Design review of a minibinder against a Bacillus DUF3055 protein

The target was a DUF3055 domain-containing protein from Bacillus.

Target sequence: MFDYLYQTTEDTKVHHVGFVTNDFRYDLALIYTNQFFGKTMILCIQSGTSALFDHSDLDDIDMVQSVFKLRTPQEAAEIANFLRYQISNLPFENQY

Starting minibinder sequence: SNEEYGYSVEEIARYAIPVFQVIGVVVRETGDEEEAERRGFEKVEELARENGLSERAEQILKQMAQQFVAEAMKRLAAANH

The two are predicted to dock like this:
């Protein structure tokens, strides 16, 4: 039985960002593909945890803190603000 | 830096696509969240065997599959309102 009906080449882009808050460094990978329905998969390299985010998802600070195993909600709010900016700039890079 | 964590982000991104494609088909055809997750996990395990993915990469892909299943189910529900 086939697991898929076809395969296509997708433009997948990985954007690495290093983020330092207080005395901790977080390395994030932002993974973009047309398969994510307008969301971005964000992977924390240290913890190996990820989730799909759009702007409204980044408003949920508790989720951001939990997904990335951040030490404080303040760190989550700072990272969320940075990620909102990063996501807002991506549609031009992934629309082709 | 990816090597010290037991996986490559580029490898993860490469193999996530066929996993998401399987999940998308199962969600569209069945609307069954548990079946979509099961099929997604099965695909991850297949890719891990075929390509020699580390146990860490396999775990990450399974967690990504769960996130994608949840999103696909939300979109199906919105389309069917």
């Amino acid at each position: 039985m086939f697991d898929y009906l076809y395969q296509t080449t997708e433009d997948t882009k990985v954007h690495h960002v290093g983020f330092v808050t207080n005395d901790f460094r977080y390395d994030l990978a932002l993974i973009y593909t047309n398969q994510f329905f307008g969301k971005t998969m964000i992977l924390c390299i240290q913890s190996g945890t990820s989730a799909l985010f759009d702007h409204s998802d980044l408003d949920d600070i508790d989720m951001v803190q939990s997904v990335f195993k951040l030490r404080t909600p303040q760190e989550a709010a700072e990272i969320a603000n940075f990620l909102r900016y990063q996501i807002s700039n991506l549609p031009f890079e992934n629309q082709y | 830096s990816n090597e010290e964590y037991g996986y490559s982000v580029e490898e993860i991104a490469r193999y996530a696509i066929p996993v998401f494609q399987v999940i998308g088909v199962v969600v569209r055809e069945t609307g069954d969240e548990e079946e979509a997750e099961r099929r997604g996990f099965e695909k991850v395990e297949e890719l891990a065997r075929e390509n020699g993915l580390s146990e860490r990469a396999e775990q990450i892909l399974k967690q990504m599959a769960q996130q994608f299943v949840a999103e696909a189910m939300k979109r199906l529900a919105a389309a069917n309102h």

All structures here were computed models, and all binding outcomes were predictions drawn from them rather than measurements.

The first candidate combined Y5R and R75I. Binder Tyr5, in a loop, had rested against target Ile45 and Gln46, while Arg75 in helix 3 had touched target Phe37 and hydrogen-bonded to its backbone. The variant was predicted to be a worse binder than the starting design. It could not be placed reliably on the target, so no contacts explained the decline.

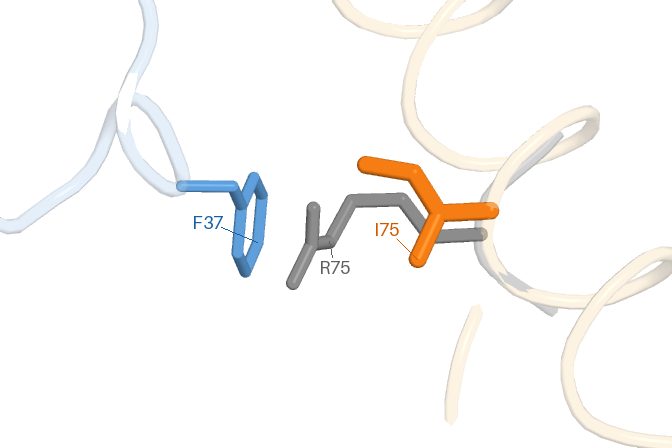
R75I overlaid on the earlier pose near target Phe37, with the old side chain gray, the new one orange and the target blue. Dashes in these pictures mark polar contacts in a single prediction; the text follows the consensus of the predictions, so the two can differ.

The next candidate paired E10R with R75A. Binder Glu10 in helix 1 had only grazed target His16, and Arg75 had held target Phe37. Predicted recognition of the target was poorer than in the starting design, and again no dependable pose emerged. Both aliphatic replacements removed Arg75's hydrogen-bonding group, a possible shared cause, though neither was tested alone.

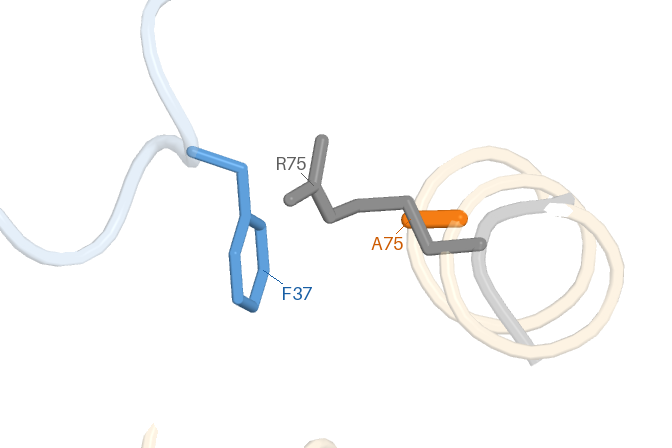
R75A overlaid on the earlier pose, beside target Phe37.

F20W, A72N and R75H came together. Binder Phe20 in helix 1 had leaned on target Phe36, Ala72 in helix 3 had lacked a steady partner, and Arg75 had engaged target Phe37. Carrying these mutations, the design was expected to be a stronger binder, and it became the best design so far. Trp20 spanned target Gln35, Phe36 and Phe37 and hydrogen-bonded to Gln35. Asn72 and His75 both met target Phe37, although the arginine's hydrogen bond was gone. Binder Ile17 also reached target Phe36, and binder Phe68 reached target Met41. Fuller coverage of the target's aromatic loop probably helped, but no single mutation could take the credit.

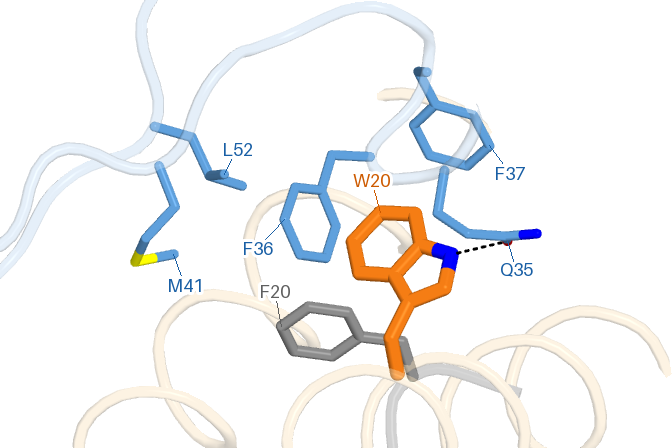
F20W with target Gln35, Phe36, Phe37, Met41 and Leu52.

On that background came I17E and W20Y, both in helix 1. Binder Ile17 had touched target Thr33, Gln35 and Phe36, beside the patch covered by Trp20. The modelled interface became weaker. Glu17 hydrogen-bonded to target Gln35 but left the other two residues, Tyr20 kept only target Phe36 and Phe37, and binder Asn72 lost its contact. A charge and a smaller ring probably covered this largely nonpolar surface less well.

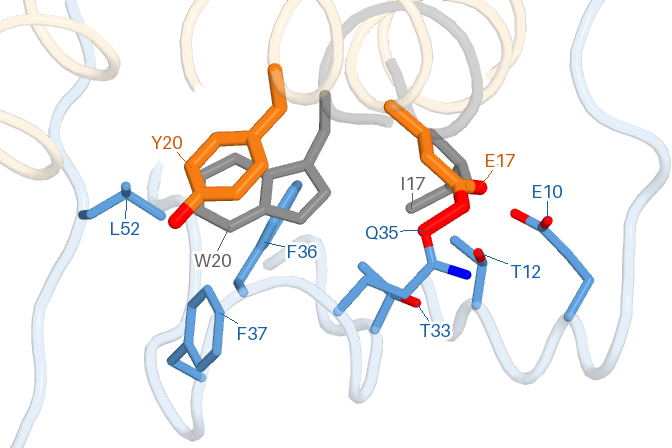
I17E and W20Y near target Thr33, Gln35, Phe36 and Phe37.

Another candidate carried G24Q and Q67V. Binder Gly24 in helix 1 had made no lasting contact, and Gln67 in helix 3 had rested on target Ala51. This binder was predicted to grip the target better, and both mutations were kept. Val67 touched target Leu52 as well as Ala51, while Gln24 brushed target Gln35 and Phe37. Valine may have suited the nonpolar strand, or replacing glycine may have steadied the helix; the two effects were not separated.

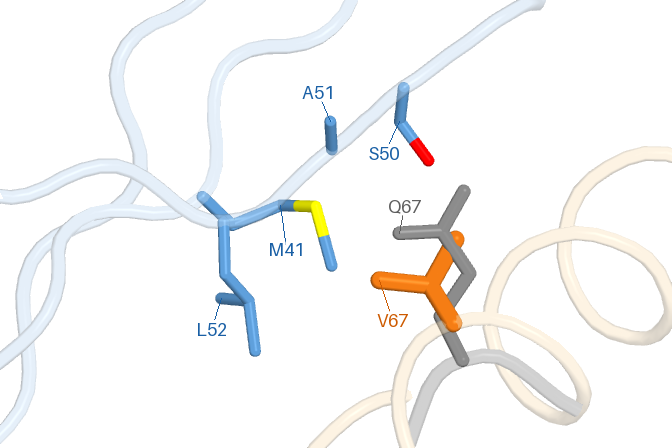
Q67V with target Met41, Ser50, Ala51 and Leu52.

I12M and E71Q followed. Binder Ile12 in helix 1 had just reached target Leu43. Glu71 in helix 3 had sat against target Phe37, Lys39 and Leu52, forming a salt bridge with the lysine. In the predictions, this variant performed far worse than the best design so far. No trustworthy pose showed why, although neutral glutamine could not have preserved the salt bridge.

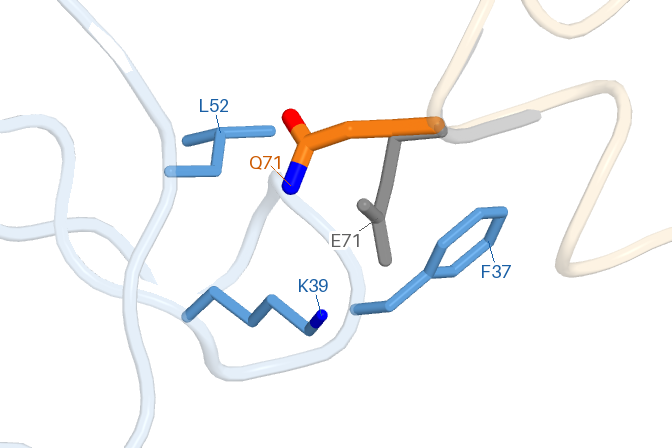
E71Q overlaid on the earlier pose, with target Phe37, Lys39 and Leu52.

V9A and I60V each shortened a side chain. Binder Val9 in helix 1 had contacted target His16, Ala29 and Ile45, and Ile60 in helix 3 had lain over target Gly48. The variant was computed to be a better binder and became the best design so far. Ala9 only skimmed target Val14, His16, Ala29, Leu43 and Ile45, and Val60 stayed on target Gly48, but binder Ile12 now settled against target Leu43. Less bulk may have let the helices sit closer to the target.

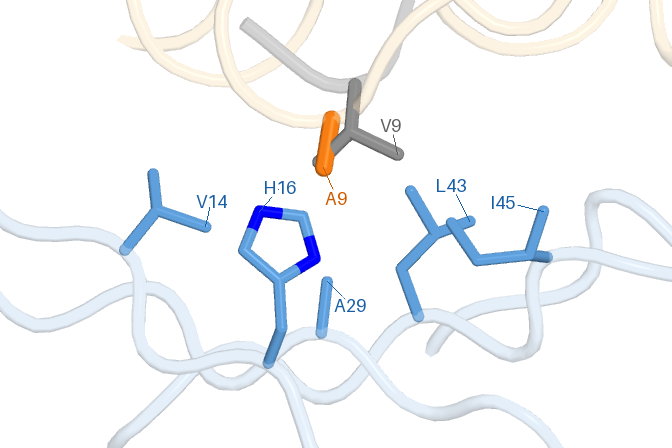
V9A among target Val14, His16, Ala29, Leu43 and Ile45.

The next candidate combined Y7F, W20Y and the reversion V60I. Binder Tyr7, in a loop, had touched target Ile45 and hydrogen-bonded to its backbone. Trp20 had covered target Gln35 through Phe37, and Val60 had met target Gly48. Predicted recognition was far poorer than in the best design so far. All three positions kept their neighbours, but Phe7 lacked the hydrogen bond, Tyr20 bonded to the backbone of target Gln35, and binder Ile17 lost that glutamine. Removing Tyr7's hydroxyl was one plausible cost, confounded by the other mutations.

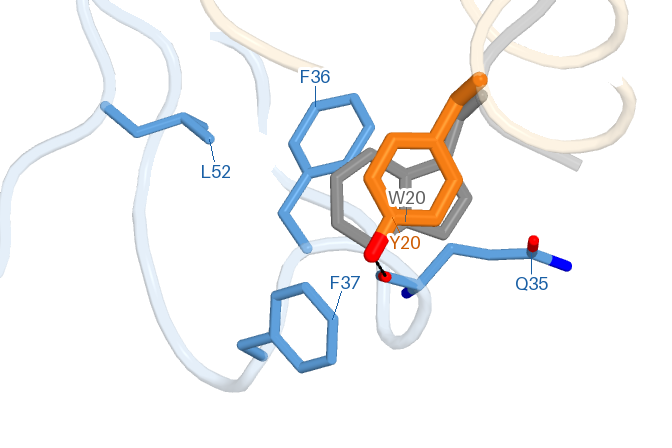
W20Y with target Gln35, Phe36, Phe37 and Leu52.

V25E, V67N and E71Q were tried together. Binder Val25 in helix 1 had had no regular partner, Val67 had covered target Ala51 and Leu52, and Glu71 had paired with target Lys39. Carrying these mutations, the design was expected to be a weaker binder. Its pose shifted: Asn67 hydrogen-bonded to target Thr49 and the Ser50 backbone, and Gln71 to the backbone of target Leu52. Helix 1 gained contacts with target Met41 and Leu52 but lost those with His16, Thr33 and Leu43. The new bonds apparently did not repay the loss of the salt bridge and the earlier fit.

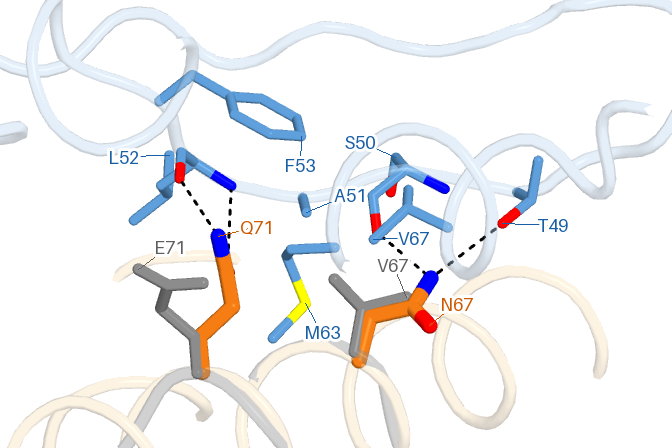
V67N and E71Q near target Thr49, Ser50, Leu52 and Met63, with the old binder overlaid on the new pose.

I12V was then paired with K43Q. Binder Ile12 had rested on target Leu43, while Lys43 in binder helix 2 had made no steady contact. The modelled interface became neither stronger nor weaker, and the mutations were not kept. Val12 lost its hold on the target, but binder Met64 picked up target Leu43 and Ser50, perhaps compensating.

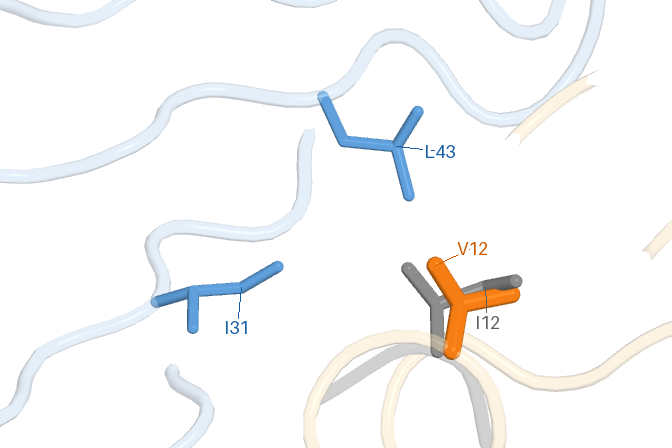
I12V near target Ile31 and Leu43.

Y7H and R39E came next. Binder Tyr7 had held target Ile45 through both packing and a backbone hydrogen bond, and Arg39 in helix 2 had had no consistent target partner. This binder was predicted to grip the target far worse. Neither new residue engaged the target, binder Tyr5 lost target Gln46, and binder Ile12 lost target Leu43. The shorter histidine probably could not anchor the loop, though an effect of the charge reversal was not excluded.

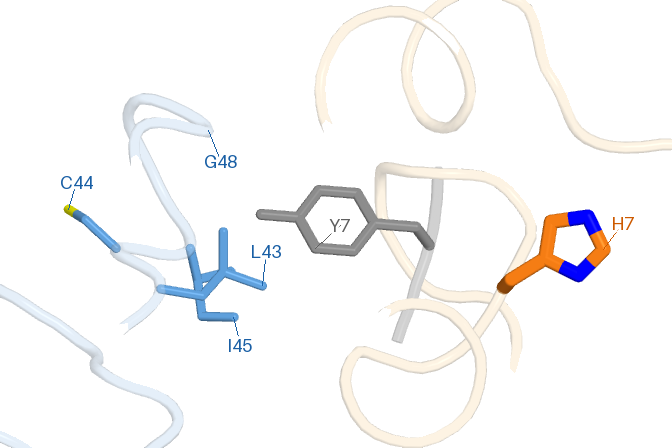
Y7H with target Leu43, Cys44, Ile45 and Gly48.

V67R and K74T both altered helix 3. Binder Val67 had lain against target Ala51 and Leu52, and Lys74 had placed a positive charge near target Lys39. The variant performed far worse in the predictions than the best design so far, and its position on the target was uncertain. Removing a like charge should have eased repulsion, so a long, charged arginine at a nonpolar site was the likelier cause, though no contacts confirmed this.

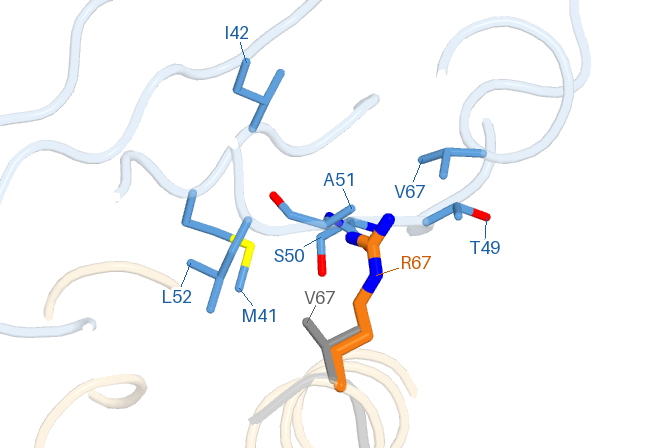
V67R overlaid on the earlier pose, near target Met41, Ser50, Ala51 and Leu52.

Another candidate joined Y7R to I12V. Binder Tyr7 had been bonded to target Ile45, and Ile12 had touched target Leu43. The variant was predicted to be a far worse binder than the best design so far. Arg7 found no stable partner, Val12 merely brushed target Met41, and binder Arg56 moved its hydrogen bond from the backbone of target Ser47 to that of Ile45. Because I12V had been tolerated alongside K43Q, losing Tyr7 was the probable cause.

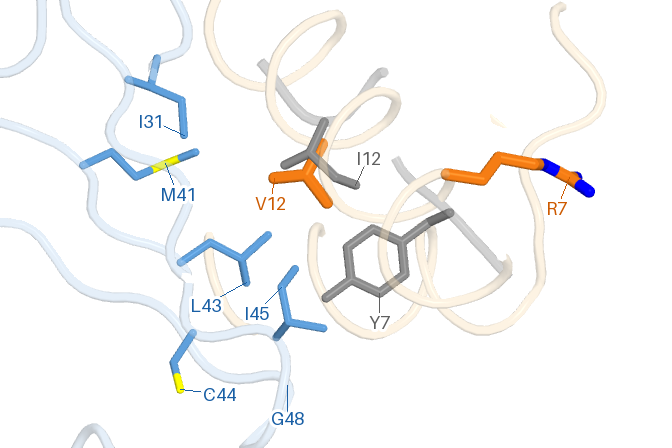
Y7R and I12V near target Ile31, Met41, Leu43 and Ile45.

A9H, E10K and I17M all lay in helix 1. Binder Ala9 had sat lightly near target Ala29 and Ile45, Glu10 had hydrogen-bonded to target His16, and Ile17 had touched target Thr33, Gln35 and Phe36. Computed recognition was far poorer than in the best design so far. His9 pressed against target Leu28, Ala29 and Leu43 through Ile45, bonding to the Ile45 backbone. However, Lys10 lost target His16, Met17 lost target Thr33, and binder Arg56 lost its bond to target Ser47. Despite its added contacts, histidine may have been too bulky, and the other mutations may have carried costs of their own.

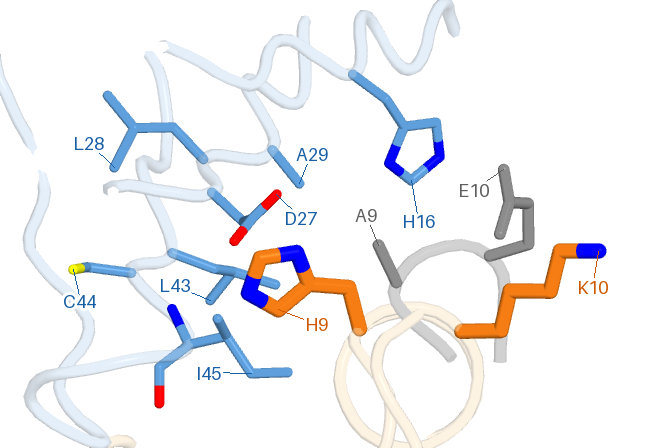
A9H and E10K near target His16, Leu28, Ala29, Leu43 and Ile45.

A9L, P18L and E71M followed. Binder Ala9 had skimmed the surface around target Ala29, Pro18 in helix 1 had made no lasting contact, and Glu71 had formed the salt bridge to target Lys39. Carrying these mutations, the design was expected to be a far weaker binder. With no reliable pose, crowding at position 9 and the missing salt bridge remained conjectures.

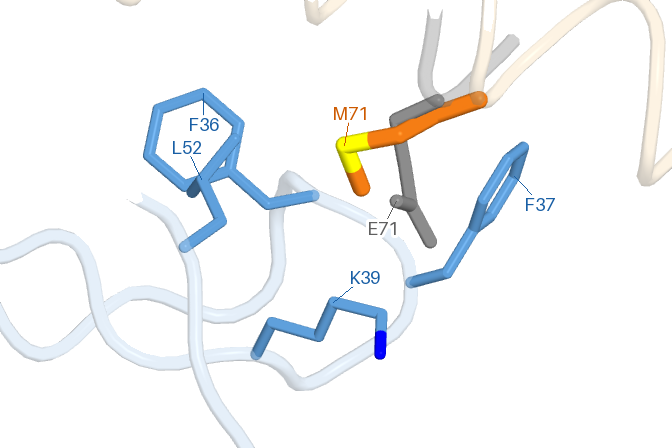
E71M with target Phe36, Phe37, Lys39 and Leu52.

S8D was combined with the reversion V67Q. Binder Ser8, in a loop, had lacked a steady partner, and Val67 had touched target Ala51 and Leu52. The modelled interface stayed about as strong, and the best design so far was retained. Asp8 made no steady contact, Gln67 kept only target Ala51, and binder Gln63 gained target Thr49. This suggested that valine was not essential and cautioned against crediting it for the earlier gain with G24Q.

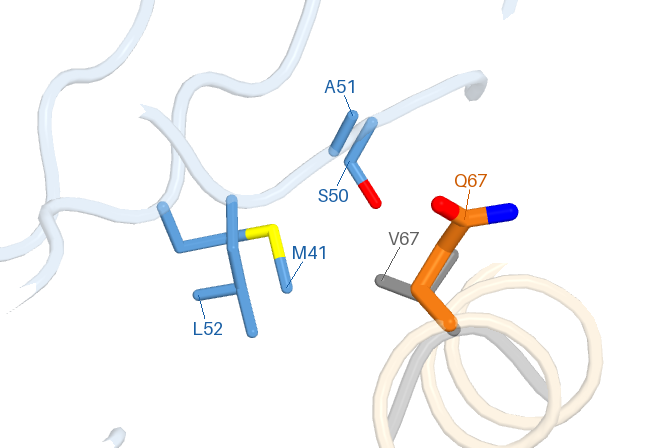
V67Q with target Met41, Ser50, Ala51 and Leu52.

Y5V was paired with R56P. Binder Tyr5 had rested on target Ile45 and Gln46, and Arg56 in helix 3 had hydrogen-bonded to the backbone of target Ser47. This binder was predicted to grip the target about the same, and it was not carried forward. Val5 kept target Ile45, while Pro56 made no steady contact. The lost interactions probably contributed little.

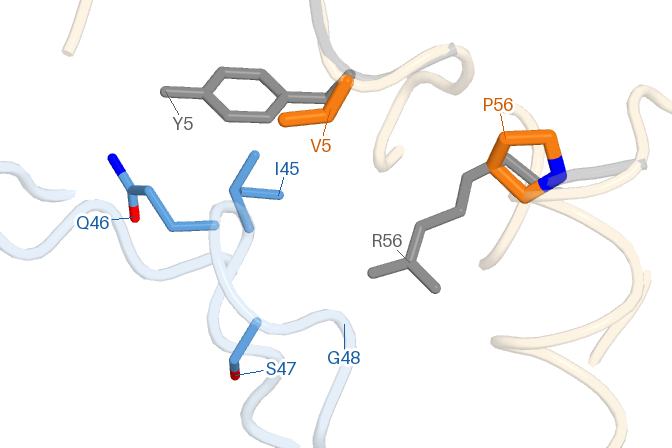
Y5V and R56P with target Ile45, Gln46, Ser47 and Gly48.

The best design overall carried V9A, F20W, G24Q, I60V, Q67V, A72N and R75H. It was predicted to bind far better than the starting design, and its interface was modelled with confidence.

Final sequence: SNEEYGYSAEEIARYAIPVWQVIQVVVRETGDEEEAERRGFEKVEELARENGLSERAEQVLKQMAQVFVAENMKHLAAANH

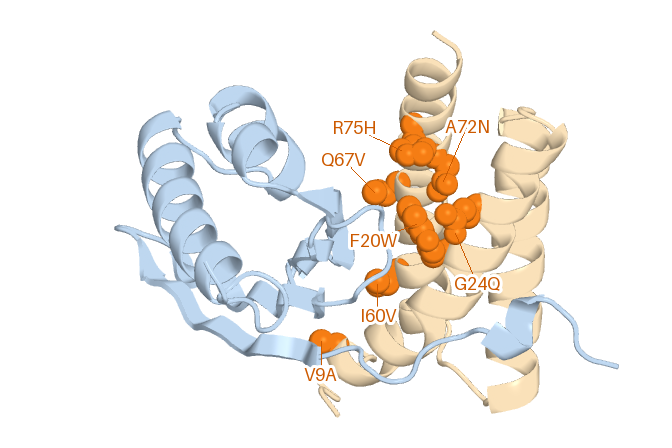
The whole final complex, with the target pale blue, the binder pale orange and side chains that differ from the start as orange spheres.

The predictions favored a binder that held both the target loop from Gln35 to Lys39 and the region around target Ile45, although mutations always came in groups and individual roles were inferred. On the first, they favored a large aromatic able to hydrogen-bond, binder Trp20, supported by nonpolar Ile17 and Phe68, with Asn72 and His75 against target Phe37 and an acidic Glu71 opposite target Lys39. At the second, they favored binder Tyr7, whose ring and hydroxyl supplied both packing and a backbone hydrogen bond. Across the target's strands, they favored compact side chains at binder Ala9 and Val60, valine or glutamine at position 67, and Glu10 facing target His16.

Binder positions 5, 12 and 56 tolerated some substitutions. The changes to avoid, as far as the predictions showed, were replacing Tyr7, removing the negative charge of Glu71, or introducing bulk at position 9, a positive charge at 10, glutamate or methionine at 17, tyrosine at 20, arginine or asparagine at 67, or alanine or isoleucine at 75.